Tuning a minibinder against a Thermoprotei nucleotidyl transferase domain

The target is a polymerase nucleotidyl transferase domain-containing protein from Thermoprotei.

Target sequence: MEELRKLPEKLKSYNVRLLIIFGSTARGDYTEESDIDILVVADSFPSDPREAYEIVKREVDPRVEPTCFSTTTYLKKLESGSPFLMETLEDGKVIYADPEFMEKALTILKEVRKKWDRRGKVWEERVSQ

Starting minibinder: NIMKYIKLILKKMKEEAEKQGKNLEPSLDSSVFYDAAFEVRKKNPEIKEKELKKAIKEAKFIYYKDPEAFKKLIQ

Every structure and outcome here is a computed prediction, unconfirmed by experiment.

The first design, Y34M/D35L/K50R, scores far below the starting binder. Originally, Y34 in the binder's second helix rests against target F22 and F84, while binder D35 hydrogen-bonds to target S82 and the backbone of F84. Binder K50 has no lasting contact. The variant cannot be placed reliably, and the two interface substitutions are the likelier culprits.

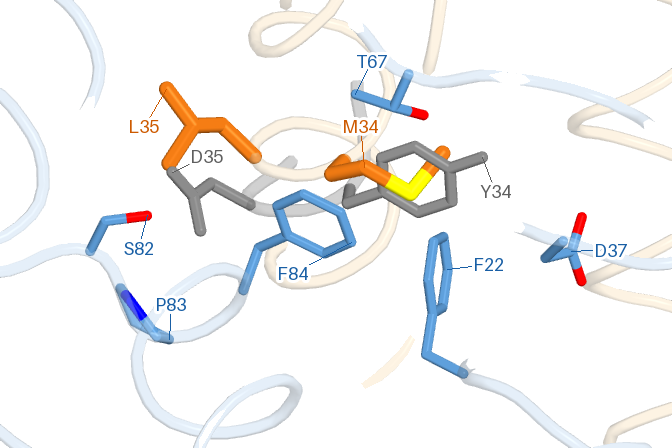
Y34M and D35L near target F22, S82 and F84, with old side chains in gray, new ones in orange and target residues in blue. Each close-up shows one of several predicted models, with close polar atoms joined by dashes; only those that persist from model to model count as bonds in the text.

F38R is predicted to bind much more weakly than the start. Binder F38, also in the second helix, nestles among target P83, F84, E87 and W123. Arginine yields no dependable complex, plausibly because a charged group is costly to bury in this largely nonpolar patch.

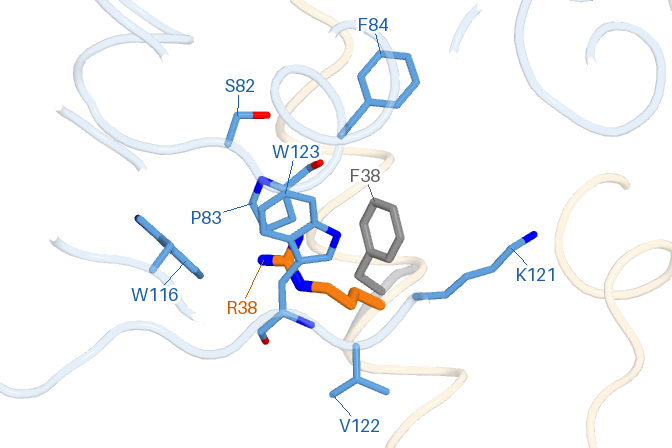
F38R laid onto the earlier pose, beside target P83, F84 and W123.

Y64L, in the third helix, ranks about level with the start. The tyrosine lies against target R50, and leucine touches both R50 and Y53. Nonpolar bulk seems sufficient here, even without a ring or hydroxyl. The starting binder remains the current lead.

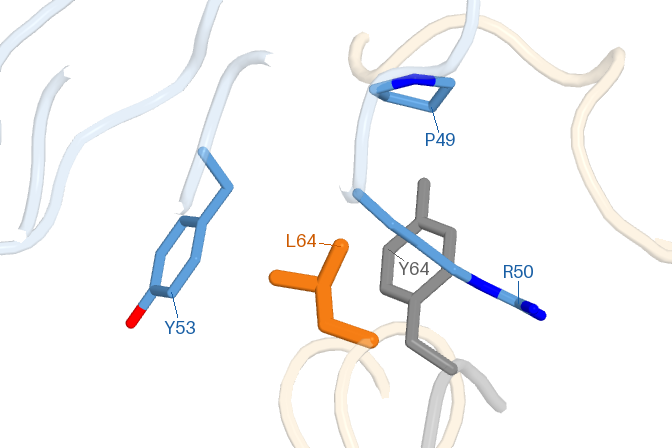
Y64L beside target P49, R50 and Y53.

With P26W/K42I, predicted binding is weaker. Binder loop residue P26 only grazes target R50, and K42 in the second helix just reaches target W123 and E124. The variant's placement is uncertain, and such faint contacts do little to explain the loss.

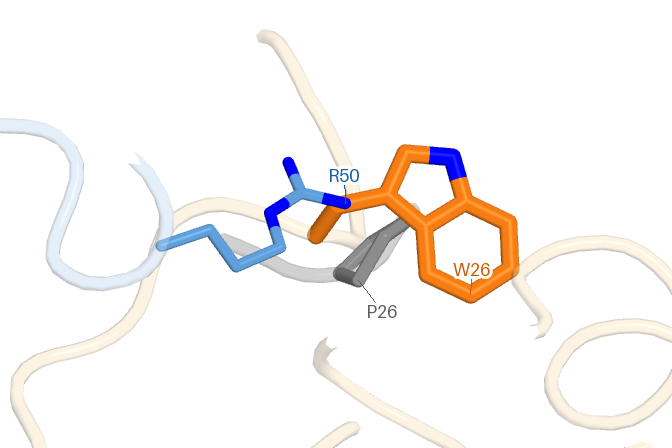
P26W next to target R50.

Y34V ranks far worse than the current lead. It removes the ring that lies against target F22 and F84, and no reliable binding arrangement emerges. A short, branched valine probably cannot cover those aromatic side chains as tyrosine does.

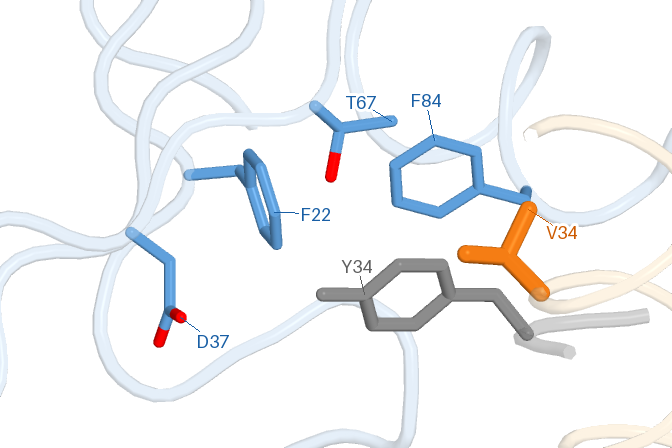
Y34V with target F22, D37, T67 and F84.

D35G/K65Y is expected to reduce affinity sharply. Glycine lacks the carboxylate that hydrogen-bonds to target S82 and the F84 backbone, and it tends to destabilize helices. Tyrosine cannot reproduce binder K65's salt bridge to target E54. With no trustworthy structure for the variant, either substitution could be responsible.

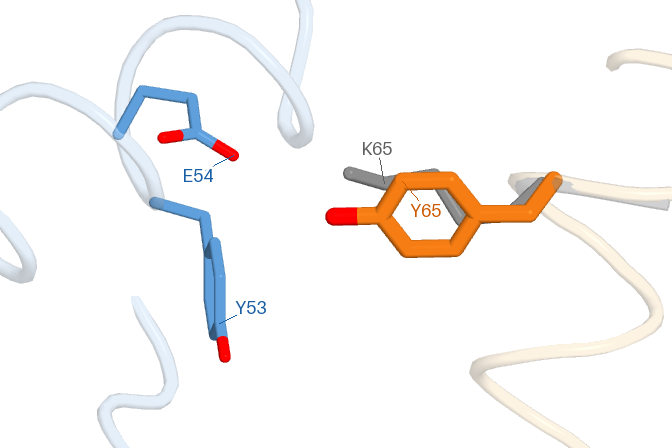
K65Y laid onto the earlier pose, near target Y53 and E54.

K12E is predicted to bind much more tightly and becomes the current lead. Neither lysine nor glutamate at this first-helix position holds a contact with the target. Elsewhere, binder S30 settles against target T67 and F69, binder S31 reaches target L85, and binder D29 leaves target F69. The effect appears indirect, perhaps through overall charge or the binder's fold, and the contacts do not explain its size.

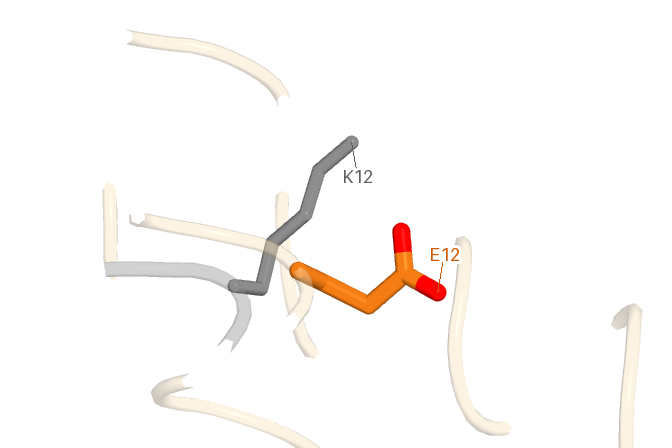
K12E, with no target residue close enough to draw.

Adding K57D/Y64W scores above the current lead, so both substitutions are carried forward. Binder Y64 touches target R50 and Y53 in this background. The larger tryptophan keeps both, adds target P49 and makes a backbone hydrogen bond to R50. Meanwhile, binder position 57 trades a salt bridge with target D35 for a negative charge near target D35 and E65. That looks unfavorable, making tryptophan the more plausible source of the gain, though neither substitution is tested alone.

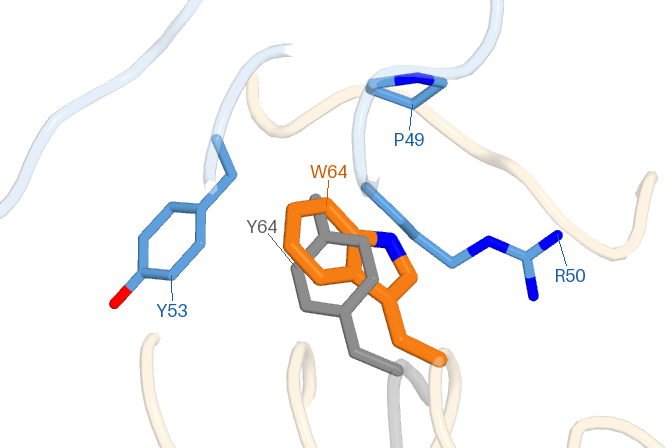
Y64W beside target P49, R50 and Y53, with the old binder laid onto the new pose.

With K53R/W64Q, predicted binding is far weaker. Binder K53 forms salt bridges to target D35 and D37, of which arginine keeps only the second. Glutamine merely brushes target Y53, giving up the tryptophan's broad contact. Salt bridges from binder K42 to target E124 and from binder E49 to target K121 also disappear. Lost packing at position 64 probably matters, but K53R may contribute.

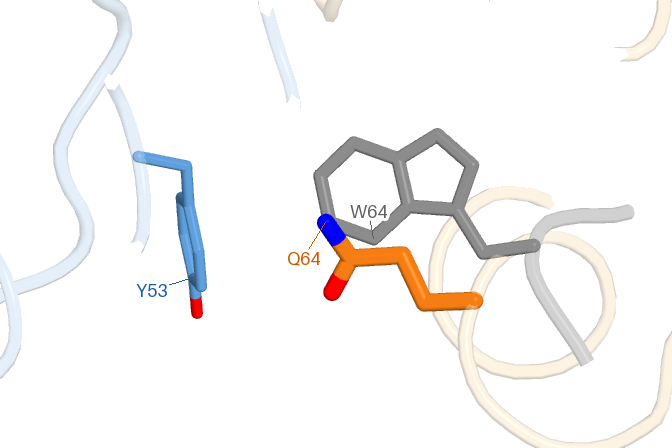
W64Q near target Y53, with the old binder laid onto the new pose.

D29I/S31D scores far below the current lead. Binder loop residue D29 lies against target P49 and F69 and pairs with target K77, whereas isoleucine hardly reaches P49. The new aspartate at 31 keeps serine's contact with target F69 and takes over the K77 salt bridge, but other binder residues lose contacts with target T67, Y53 and P49. Moving the charge along the chain apparently cannot replace the original fit.

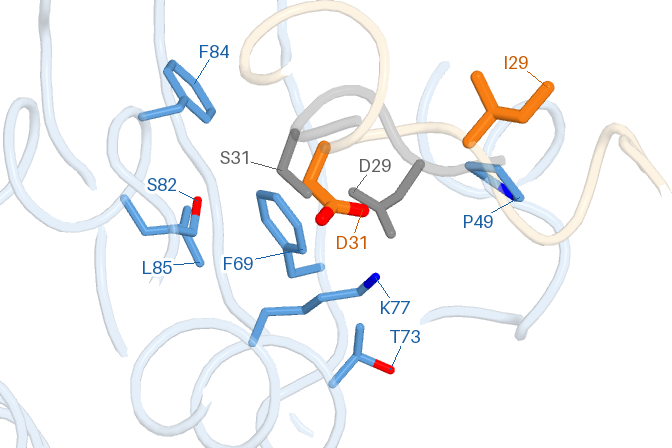
D29I and S31D among target P49, F69, T73 and K77.

F38Y/E49H/K53N is expected to reduce affinity greatly. It adds a hydroxyl to the ring seated against target P83, F84, E87 and W123. It also removes two charges from the binder's third helix: E49, paired with target K121, and K53, paired with target D35 and D37. The resulting complex is too uncertain to separate these effects.

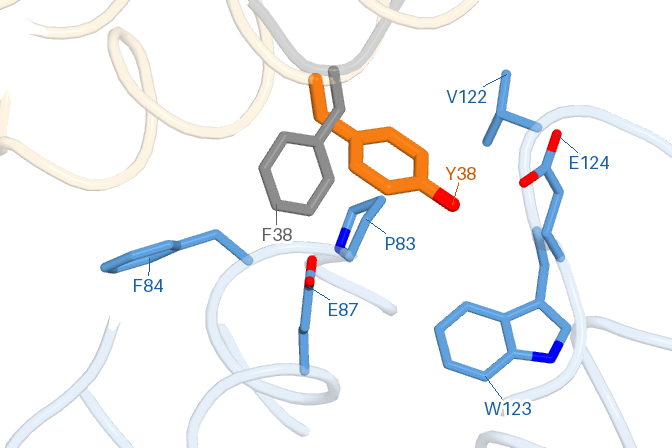
F38Y amid target P83, F84, E87 and W123.

The design Y34M/D35E/W64Q ranks far worse. Methionine still touches target F22 and F84. The longer glutamate keeps the hydrogen bond to target S82 and reaches F69, but loses the bond to the F84 backbone, while glutamine at 64 makes no stable contact. The binder shifts, breaking its D29 salt bridge to target K77 and parting its F38 from target W123. All three substitutions could play a part.

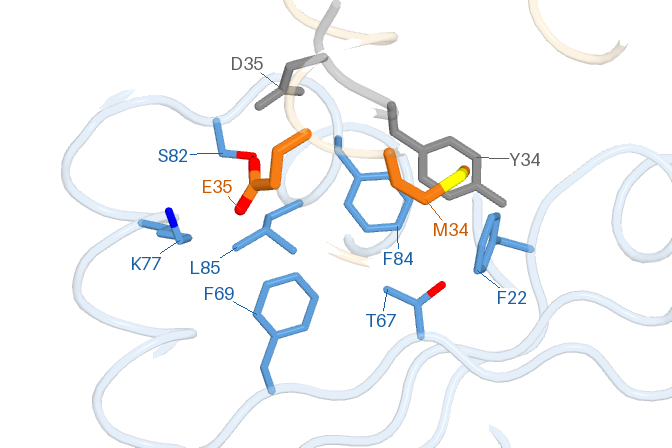
Y34M and D35E with target F22, F69, S82 and F84.

S31T/K42I is predicted to bind more weakly. Threonine adds target K77 and L85 to serine's contact with F69, although binder F38 loses target F84. In the current lead, binder K42 lies along target V122 and forms a salt bridge with E124, and isoleucine does neither. That loss is a reasonable suspect, since the earlier design containing K42I also ranks worse.

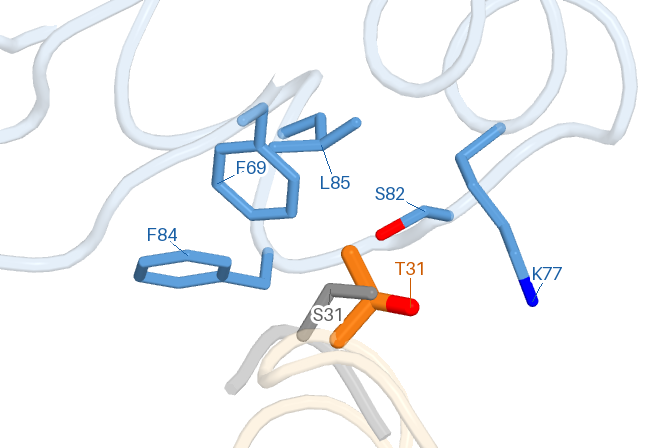
S31T beside target F69, K77 and L85.

Y34V, now made in the current lead, again scores far below it. Without the tyrosine ring against target F22 and F84, the binder has no dependable placement. The gains made elsewhere apparently cannot make up for losing this contact.

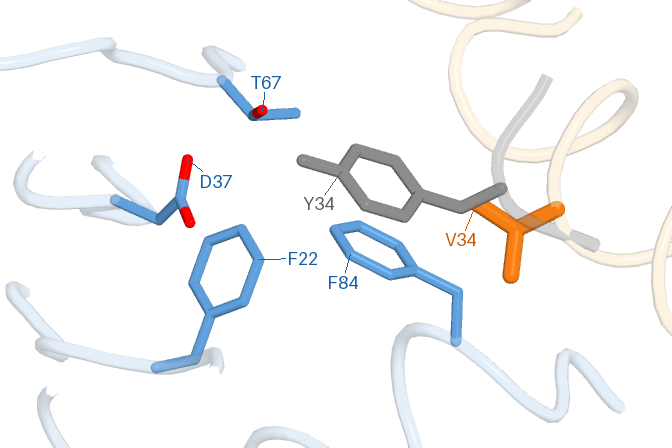
Y34V near target F22, D37, T67 and F84.

S31T/D57N leaves predicted binding essentially unchanged, and the current lead stays. Threonine again reaches beyond target F69, here to K77, S82 and L85. Asparagine removes the negative charge near target D35 and E65, while binder K60 loses its salt bridge to E65. The effects may cancel, or both substitutions may be tolerated, which would point to K42I as the cost in S31T/K42I.

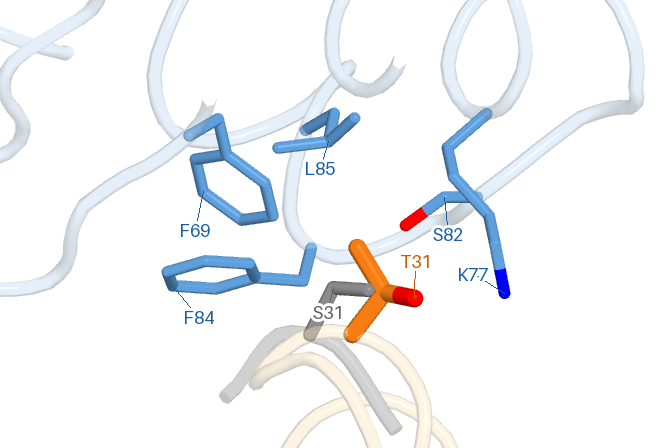
S31T among target F69, K77, S82 and L85.

K4E/E51D/K60L is expected to enhance affinity and becomes the current lead. Binder positions 4, in the first helix, and 51, in the third, hold no lasting contact before or after. Leucine at 60 gives up lysine's salt bridge to target E65 and finds no new partner. Elsewhere, binder E25 pairs with target K76, binder D29 exchanges target P49 for T73, binder D35 reaches target P83, and binder S30 leaves target T67. The substituted residues' own contacts do not explain the gain. As with both earlier gains, the binder becomes more negative, which may contribute.

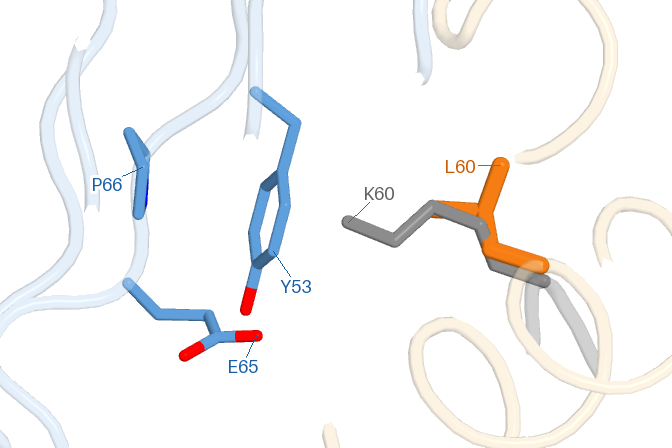
K60L near target Y53, E65 and P66.

F38T ranks far worse than the current lead. The phenylalanine ring spans target P83, F84, E87 and W123, and with threonine the complex cannot be modelled with confidence. A small, polar side chain probably leaves too much of that patch uncovered.

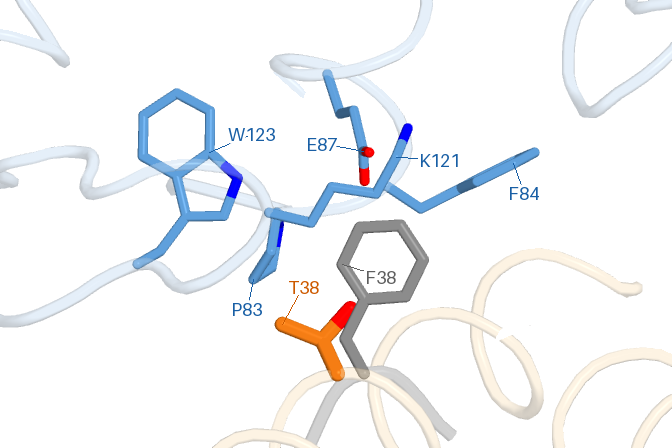
F38T beside target P83, F84, E87 and W123.

The best design overall carries K4E/K12E/E51D/K57D/K60L/Y64W. It is predicted to bind much more tightly than the start, and its interface is modelled with confidence.

Final minibinder: NIMEYIKLILKEMKEEAEKQGKNLEPSLDSSVFYDAAFEVRKKNPEIKEKDLKKAIDEALFIYWKDPEAFKKLIQ

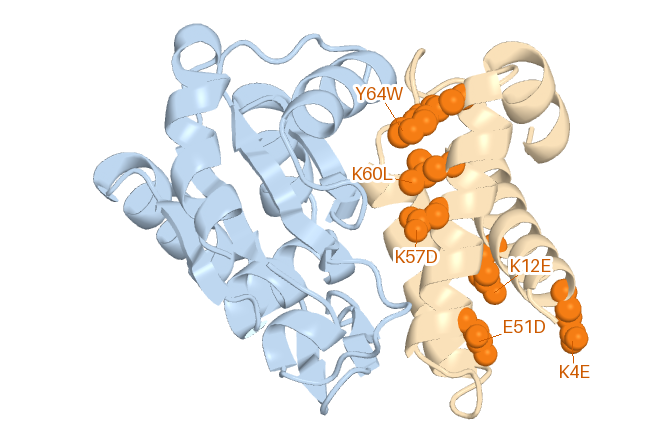
The whole final complex, with the target in pale blue, the binder in pale orange and the side chains that differ from the start as orange spheres.

For this target, the predictions favor a binder anchored by its second helix: tyrosine at 34 against target F22 and F84, phenylalanine at 38 among target P83, F84, E87 and W123, and aspartate at 35 bonding to target S82 and the F84 backbone. Every design that alters one of these ranks far worse, although position 35 is never changed alone. Valine at 34 and arginine or threonine at 38 are the clearest things to avoid. Binder position 64 appears to want a large, mostly nonpolar side chain against target P49, R50 and Y53, with tryptophan covering the most and glutamine appearing only in much poorer designs.

Around that core, the predictions favor keeping binder D29 opposite target K77, binder K42 opposite target E124 and binder K53 opposite target D37, though this evidence comes from combined substitutions. Other salt bridges seem dispensable, since binder K57 and K60 are both lost in designs that rank better. Every gain removes at least one lysine, so the predictions may also favor less positive charge outside those pairs, most clearly with glutamate at binder position 12.